Shaping an antibody against a carrier domain

A leucine, next to last in the target chain, sits in a short tail between a glutamate and the closing glycine. The target is a carrier domain-containing protein from Candidatus Paceibacterota, and the binder is an antibody Fv. Every structure and verdict here comes from prediction, and nothing has been measured at the bench.

Target sequence: MTAAAAILAQVSNTIAEITGNDIEEVVAEALFEDDLGMSELELEKVIRTLNKKLGINLQLETVLSEGIEDVGALAQMVAEETELG

Starting antibody: VH: DVQLQESGPSLVKPSQTLSLTCSVTGDSITRKAWSWIRKFPGNRLEYMGFVLNPDLIQYNPSLKSRISITRDTSKNQYYLDLNSVTTEDTATYYCANGNLAYWGQGTLVTVSA VL: DIVLTQSPATLSVTPGNSVSLSCRASQSVSSYLHWYQQKSHESPRLLIKYASTRVSGIPSRFSGSGSGTDFTLSINSVETEDFGMYFCQQLYDLPWTFGGGTKLEIK

Computed backbone of the complex, before any changes:
């Protein structure tokens, strides 16, 4: 299991909790909008929940400006924020 | 600039618990992961584990029954406890940030009767 | 655990010459491999992250290459301050593991 894989699990679980998607659908390659039906509001809730769970301070604006569009890319950004990536 | 400093005893008897402190300056420990690594005689390095927060801790499986990594955010310190040590636990112990870019200077711990 | 095998164990070189240090993984680690330098009585220093990205402040004579299972650290025109131990480390899978090291010494 990579360090990113531990973070990926946290991200995937949070997305599943917020959106109601089955966890099996929330894979690293899944696109937020096209594959998971996530709204920007739901993405904001995911980011806020991750910040609380992990003690970090990601901003929705940064996620959007960096072009983060899939679960794996978000997980990598979180791994970098926590200095695991 | 982030700086890490290990502290603790240099000599521990077999069967006792080895306890070390890492003091972190230049950054808060509450938002990032923090690691322990050890270097055995003969230059073998072993990753021991990290703590991000009380609910996200990873240990090297070879140590999982004996190791505990904890933190005290009010002191900006994190800790290593290694139970039931033997002479094979003699090593230089390093604290480091989560991705091992910044290391403490290391502290030699000898386990001897 | 992923085993990293470094070769040679010791490399003797005259300053000014170039060298290559090898790290071979027991299974693919993609590009998740770091290189460290450790001089006597010092802590490890990160040189190269993710196989080929030189860390800020590291001299340009250091470079890394490879992916998958075979990785190389190259030092062009070795300087006297470069002598010491060099370790590779994989961060592909937990537990993270280190190679046994290559000692770079003056010929």
């Amino acid at each position: 299991m990579t360090a990113a894989a531990a973070i990926l699990a946290q991200v995937s679980n949070t997305i599943a909790e917020i959106t109601g998607n089955d966890i099996e659908e929330v894979v690293a390659e899944a696109l937020f909008e096209d594959d998971l039906g996530m709204s920007e509001l739901e993405l904001e809730k995911v980011i806020r929940t991750l910040n609380k769970k992990l003690g970090i301070n990601l901003q929705l604006e940064t996620v959007l400006s960096e072009g983060i569009e899939d679960v794996g890319a978000l997980a990598q950004m979180v791994a970098e924020e926590t200095e695991l990536g | 600039d982030v700086q890490l400093q290990e502290s603790g005893p240099s000599l521990v008897k077999p069967s006792q618990t080895l306890s070390l402190t890492c003091s972190v300056t230049g950054d808060s420990i509450t938002r990032k992961a923090w690691s322990w690594i050890r270097k055995f005689p003969g230059n073998r390095l072993e990753y021991m584990g990290f703590v991000l927060n009380p609910d996200l801790i990873q240990y090297n499986p070879s140590l999982k029954s004996r190791i505990s990594i904890t933190r005290d955010t009010s002191k900006n310190q994190y800790y290593l406890d290694l139970n039931s040590v033997t002479t094979e636990d003699t090593a230089t112990y390093y604290c480091a940030n989560g991705n091992l870019a910044y290391w403490g200077q290391g502290t030699l711990v000898t386990v001897s009767a | 655990d992923i085993v990293l095998t470094q070769s040679p164990a010791t490399l003797s070189v005259t300053p000014g010459n170039s060298v290559s240090l090898s790290c071979r993984a027991s299974q693919s680690v993609s590009s998740y491999l770091h290189w460290y330098q450790q001089k006597s009585h010092e802590s490890p220093r990160l040189l190269i992250k993710y196989a080929s990205t030189r860390v800020s402040g590291i001299p340009s004579r250091f470079s890394g290459s490879g992916s998958g299972t075979d990785f190389t650290l190259s030092i062009n025109s070795v300087e006297t301050e470069d002598f010491g131990m060099y370790f590779c480390q994989q961060l592909y899978d937990l537990p993270w593991t280190f190679g046994g090291g290559t000692k770079l010494e003056i010929k």

Numbering runs sequentially along each chain. At the start, heavy-chain Ala33 and Phe50 rest against that leucine, target Leu84, while heavy-chain Lys32 forms a salt bridge with target Glu83. The light chain reaches both ends of the target, Met1 and Gly85. Each design is built on the running best and compared with it, beginning with the starting antibody.

Q: What happens if we mutate heavy-chain threonine 30 to tyrosine and light-chain tyrosine 92 to glycine?

A: The design underperforms in silico. Thr30 only grazes target Leu54 and Gly55, and Tyr92 only grazes target Thr2. The mutant cannot be placed reliably, and such faint contacts do not explain why.

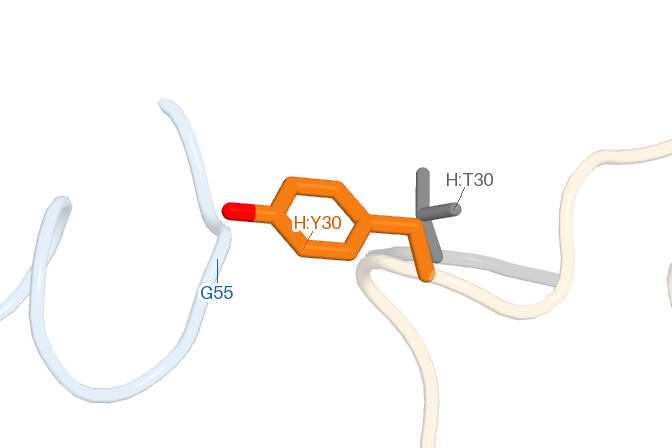
Heavy-chain threonine 30 to tyrosine near target Gly55, with the old side chain gray, the new one orange and the target blue. Here and below, any dashes link polar atoms that lie close in one sampled model; the discussion ignores those that don't recur across predictions.

Q: What about heavy-chain arginine 31 to threonine with heavy-chain phenylalanine 50 to alanine?

A: Binding is predicted to weaken. Arg31 lies along target Gly55, Ile56 and Asn57, and Phe50 covers target Leu84. No dependable pose emerges, perhaps because both replacements are too short to reach those partners.

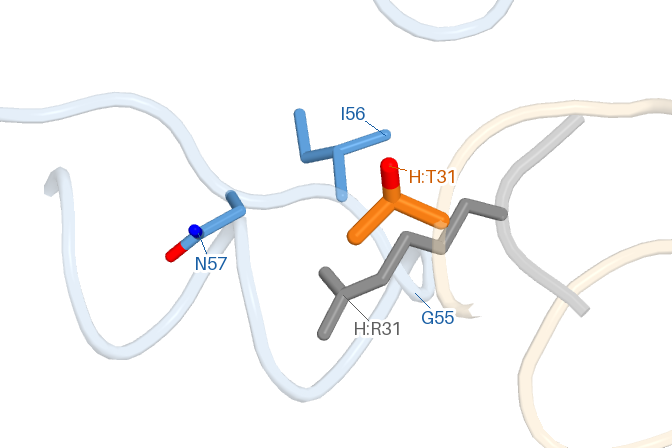
Heavy-chain arginine 31 to threonine, with target Gly55, Ile56 and Asn57.

Q: Suppose heavy-chain phenylalanine 50 goes to methionine and heavy-chain glycine 98 to isoleucine?

A: By the model, this antibody is less likely to bind, and its placement is uncertain. Methionine removes the flat ring beside target Leu84, while isoleucine may crowd CDR-H3 where Gly98 skims target Glu83 and Leu84. Either could be responsible.

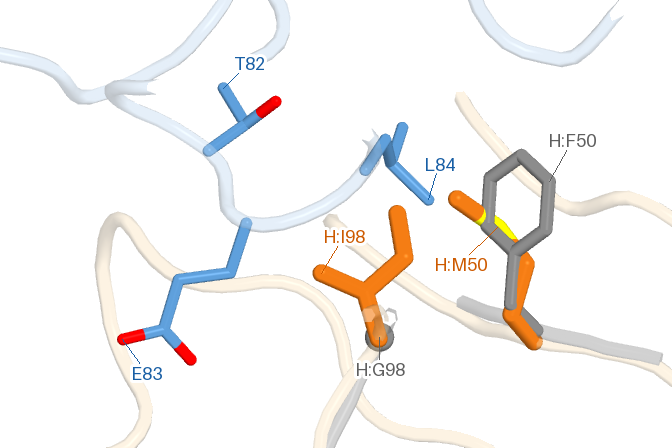
Heavy-chain phenylalanine 50 to methionine and glycine 98 to isoleucine, overlaid on the earlier pose with target Thr82, Glu83 and Leu84.

Q: How does light-chain tyrosine 32 to lysine fare alongside light-chain tyrosine 92 to glycine?

A: The pair is expected to enhance affinity greatly and becomes the running best. Tyr32 has no steady partner, but light-chain Lys32 hydrogen bonds to the backbone of target Gly85. If the chain really ends there, its carboxylate should suit a positive side chain. Gly92, like the tyrosine, only brushes target Thr2.

The heavy chain adjusts too. Its own Lys32 gains backbone hydrogen bonds with target Leu54 and Gly55, its Asn53 bonds to target Gln10, and its Asp27 no longer sits near the like charge of target Glu83. Hydrogen bonds from heavy-chain Ala33 to target Thr82 and heavy-chain Asn97 to target Glu83 are lost. The new lysine is a tempting explanation, but neither mutation is tested alone.

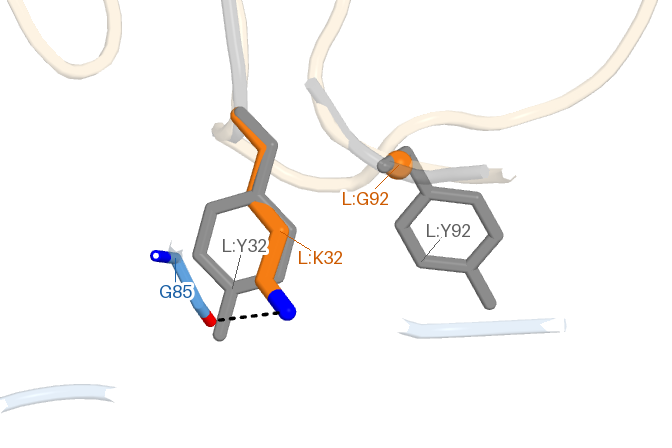
Light-chain tyrosine 92 to glycine and tyrosine 32 to lysine near target Gly85, with the old binder overlaid on the new pose.

Q: What follows from heavy-chain threonine 30 to tyrosine plus heavy-chain phenylalanine 50 to tryptophan?

A: This design underperforms badly in silico. Both side chains grow, one at the fringe near target Leu54 and Gly55, the other against target Leu84. Without a credible pose, we cannot tell which is poorly accommodated.

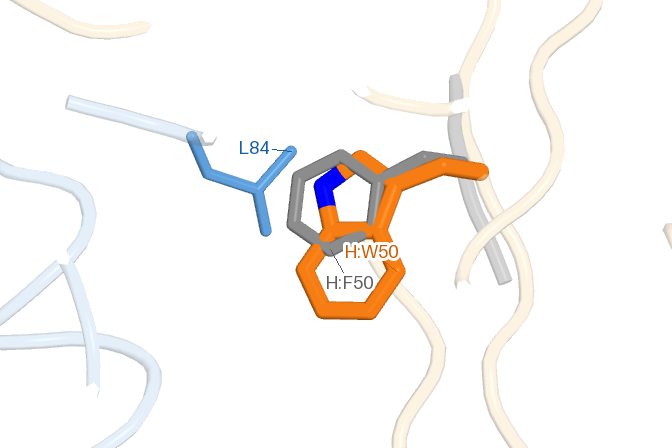
Heavy-chain phenylalanine 50 to tryptophan, overlaid on the earlier pose with target Leu84.

Q: And heavy-chain leucine 52 to phenylalanine with light-chain tryptophan 96 to arginine?

A: These mutations are predicted to weaken binding sharply, and the model settles on no arrangement. Leu52 fits against target Leu54 and Thr82, where a ring may be too bulky. Trp96 now lies against target Leu84, so arginine would bring a charge to a greasy contact.

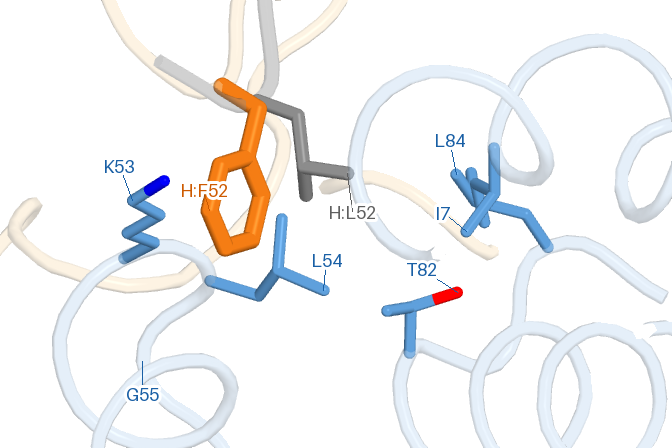
Heavy-chain leucine 52 to phenylalanine, overlaid on the earlier pose with target Ile7, Leu54, Thr82 and Leu84.

Q: Where does heavy-chain phenylalanine 50 to threonine take us, paired with light-chain leucine 94 to glycine?

A: The antibody is far less likely to bind, by the model. Phe50 covers target Leu84, and Leu94 holds target Met1 through side-chain contact and a backbone hydrogen bond. The mutant has no trustworthy pose, plausibly because both mutations strip away nonpolar surface.

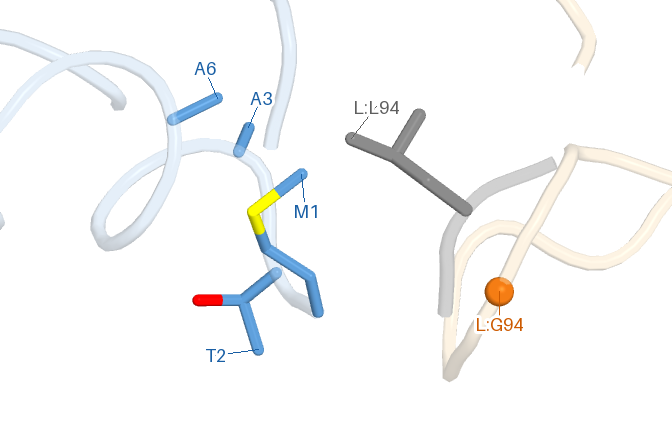
Light-chain leucine 94 to glycine, overlaid on the earlier pose with target Met1, Thr2, Ala3 and Ala6.

Q: What do heavy-chain threonine 30 to serine and light-chain tryptophan 96 to phenylalanine do?

A: They are expected to reduce affinity. Ser30 grazes target Leu54 and Gly55 as threonine does, and Phe96 still meets target Leu84. Heavy-chain Asn99 even gains a backbone hydrogen bond with target Glu83, and light-chain Leu94 reaches target Thr2. The contacts leave the decline unexplained, although the smaller ring may cover less.

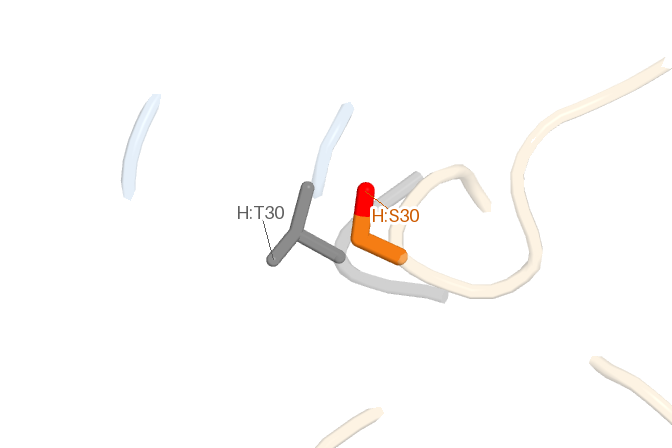
Heavy-chain threonine 30 to serine, with no target residue close enough to be drawn.

Q: Consider heavy-chain arginine 31 to glutamine and heavy-chain asparagine 99 to aspartate. What results?

A: Predicted binding is much weaker, with no reliable placement. Arg31 rests against target Gly55, and Asn99 lies against target Glu83 and hydrogen bonds to it. Aspartate lacks the amide's donor hydrogens and would probably repel that glutamate, though losing the arginine may also matter.

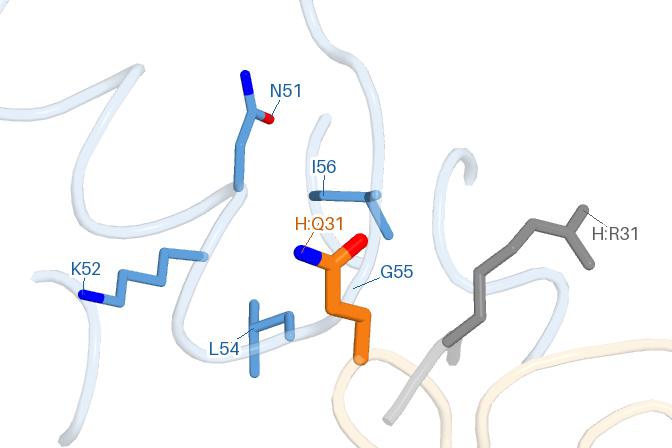
Heavy-chain arginine 31 to glutamine, overlaid on the earlier pose with target Lys52, Leu54, Gly55 and Ile56.

Q: What if heavy-chain lysine 32 goes to glycine and light-chain glycine 92 to glutamate?

A: In silico, the design underperforms the running best. Gly32 loses the salt bridge to target Glu83, the backbone bonds with target Leu54 and Gly55, and the close fit against target Ile56 and Thr82. Glu92 stays marginal near target Thr2. Light-chain Asp93 drops its bond to target Met1, while heavy-chain Asn99 gains a backbone bond with target Glu83. The missing lysine seems the likelier cause.

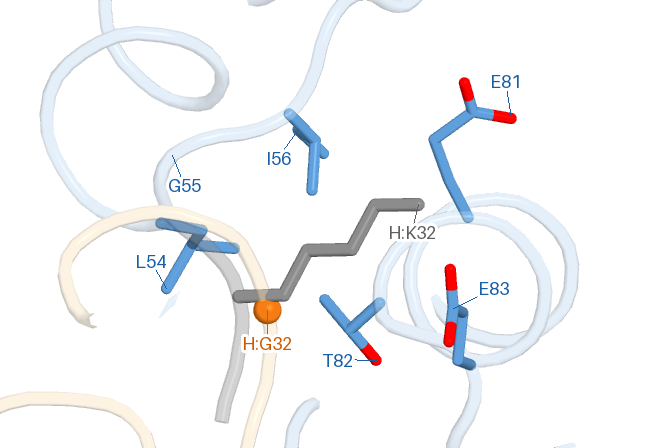
Heavy-chain lysine 32 to glycine, with target Leu54, Gly55, Ile56, Thr82 and Glu83.

Q: How about heavy-chain phenylalanine 50 to tryptophan with heavy-chain glutamine 58 to phenylalanine?

A: This design outperforms the running best in silico and replaces it. Trp50 keeps target Leu84 and extends to target Ala6, which Gln58 used to touch, while Phe58 has no steady partner. Heavy-chain Leu52 also reaches target Leu84, and light-chain Leu94 reaches target Thr2. The broader ring may fill this nonpolar patch better. Since it fared badly alongside heavy-chain Tyr30, its companions evidently matter.

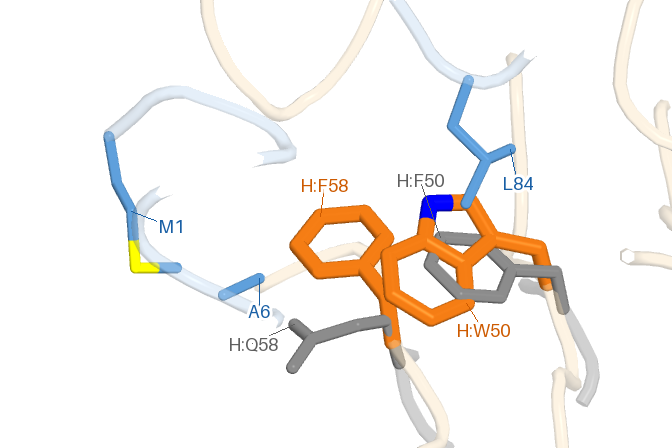
Heavy-chain phenylalanine 50 to tryptophan and glutamine 58 to phenylalanine, with target Met1, Ala6 and Leu84.

Q: What comes of heavy-chain tryptophan 50 to tyrosine and heavy-chain leucine 56 to isoleucine?

A: Affinity is expected to fall steeply. Tyr50 keeps target Leu84 but misses Ala6, while Ile56 retains leucine's contacts with target Ile7 and Gln10. Heavy-chain Leu52 loses target Ile7 and Leu84, and heavy-chain Asn53 loses its bond to target Gln10. Small changes of shape appear to loosen much of CDR-H2.

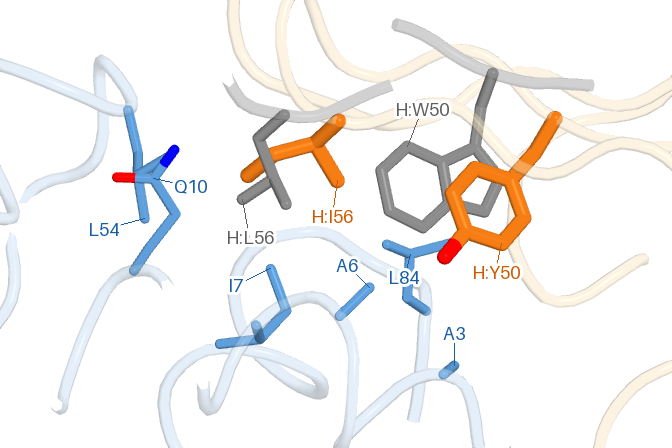
Heavy-chain leucine 56 to isoleucine and tryptophan 50 to tyrosine, with target Ala6, Ile7, Gln10 and Leu84.

Q: What about heavy-chain leucine 52 to valine together with light-chain glycine 92 to aspartate?

A: The mutations are predicted to strengthen binding, and both enter the running best. Leu52 touches target Ile7, Leu54, Thr82 and Leu84, whereas Val52 keeps only Leu54. Asp92 merely skims target Met1 and Thr2. The contacts do not explain the gain, though valine might ease crowding near heavy-chain Trp50.

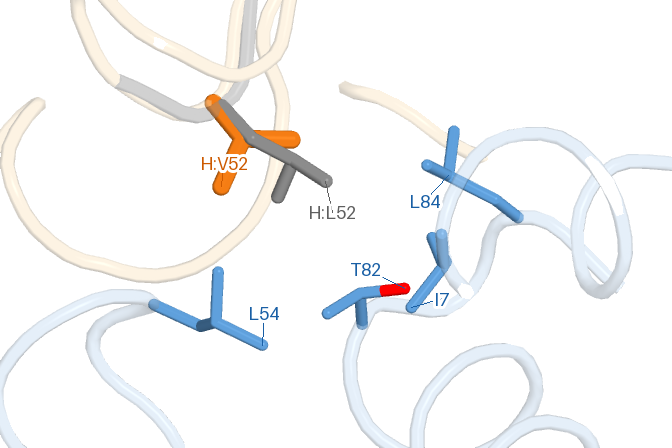
Heavy-chain leucine 52 to valine, with target Ile7, Leu54, Thr82 and Leu84.

Q: Suppose we mutate heavy-chain threonine 30 to tyrosine and light-chain aspartate 93 to glutamate?

A: By the model, binding becomes far less likely. Tyr30 goes beyond threonine's light touch, lying against target Gly55 and hydrogen bonding to the backbone of target Lys52. But Glu93 loses aspartate's bond to the target Met1 backbone, and light-chain Leu94 loses its side-chain contact with Met1. Bonds from heavy-chain Asn53 to target Gln10 and heavy-chain Asn99 to target Glu83 also vanish. A new contact at the rim may come at the expense of central ones.

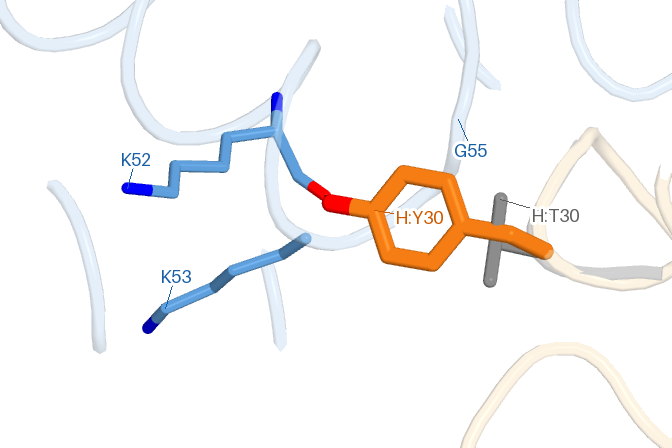
Heavy-chain threonine 30 to tyrosine, with target Lys52, Lys53 and Gly55.

Q: And light-chain aspartate 93 to glutamate with heavy-chain aspartate 55 to glutamate?

A: Predicted affinity is essentially unchanged, so the running best stays. Glu55, like aspartate, only brushes target Gln10. Glu93 again gives up the bond to target Met1, light-chain Leu94 loses its side-chain contact there, and heavy-chain Lys32 loses its backbone bond with target Gly55. These losses seem affordable, which points toward Tyr30 as the previous design's main problem.

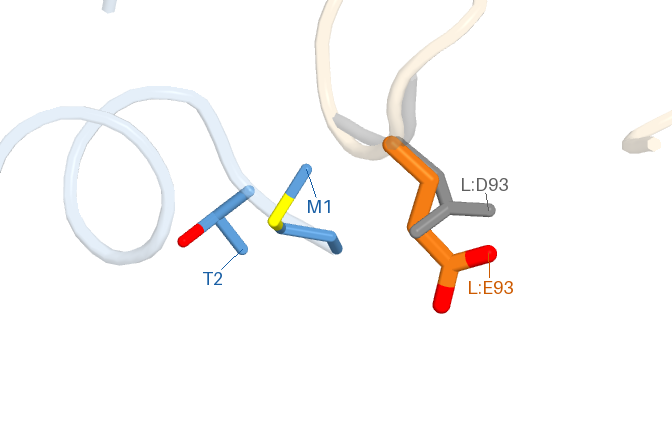
Light-chain aspartate 93 to glutamate, with target Met1 and Thr2.

Q: How do heavy-chain lysine 32 to glutamate and light-chain aspartate 93 to tryptophan fare?

A: They underperform by a wide margin in silico, leaving no convincing pose. Glutamate would turn the salt bridge with target Glu83 into a meeting of like charges. Tryptophan replaces a small hydrogen-bonding partner of target Met1 with a large ring, which may add to the damage.

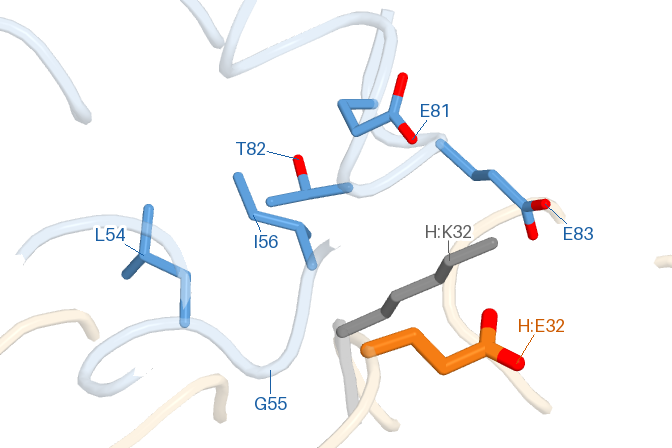
Heavy-chain lysine 32 to glutamate, overlaid on the earlier pose with target Leu54, Gly55, Thr82 and Glu83.

Q: What happens with heavy-chain alanine 33 to leucine and heavy-chain tryptophan 50 to leucine?

A: The pair is expected to reduce affinity severely, and the complex cannot be modelled with confidence. Both original residues touch target Leu84, and Trp50 also covers target Ala6. Leucine may be too large at the first position and too small at the second.

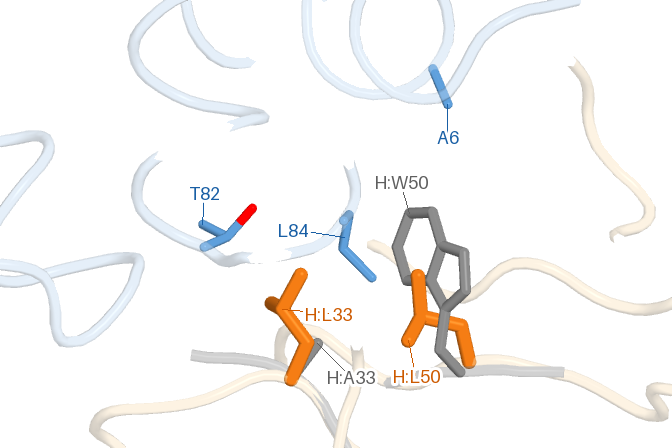
Heavy-chain alanine 33 to leucine and tryptophan 50 to leucine, overlaid on the earlier pose with target Ala6, Thr82 and Leu84.

The best design overall is the one that introduces heavy-chain Val52 and light-chain Asp92, carrying forward heavy-chain Trp50 and Phe58 and light-chain Lys32. It far outperforms the start in silico, and its interface is confidently predicted.

Final antibody: VH: DVQLQESGPSLVKPSQTLSLTCSVTGDSITRKAWSWIRKFPGNRLEYMGWVVNPDLIFYNPSLKSRISITRDTSKNQYYLDLNSVTTEDTATYYCANGNLAYWGQGTLVTVSA VL: DIVLTQSPATLSVTPGNSVSLSCRASQSVSSKLHWYQQKSHESPRLLIKYASTRVSGIPSRFSGSGSGTDFTLSINSVETEDFGMYFCQQLDDLPWTFGGGTKLEIK

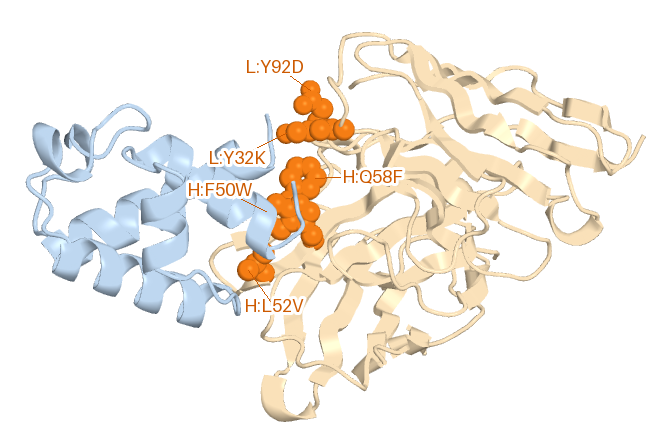
The whole final complex, with the target pale blue, the binder pale orange and side chains that differ from the start as orange spheres.

What, then, does this target want? Remembering that the mutations come in pairs, the predictions favor a nonpolar cradle for target Leu84, built from a small heavy-chain Ala33 and tryptophans at heavy-chain 50 and light-chain 96. They favor a positive charge and an amide for target Glu83, supplied by heavy-chain Lys32 and Asn99, and light-chain Lys32 for the backbone of target Gly85.

Around this core, compact heavy-chain Val52 meets target Leu54, heavy-chain Leu56 covers target Ile7 and Gln10, and heavy-chain Asn53 hydrogen bonds to target Gln10 and the Lys53 backbone. Nonpolar light-chain Leu94 holds target Met1, while the bond from light-chain Asp93 appears more dispensable. The predictions argue against acidic residues facing target Glu83, non-aromatic replacements for the rings around target Leu84, and added bulk at heavy-chain positions 30, 33, 52 and 98.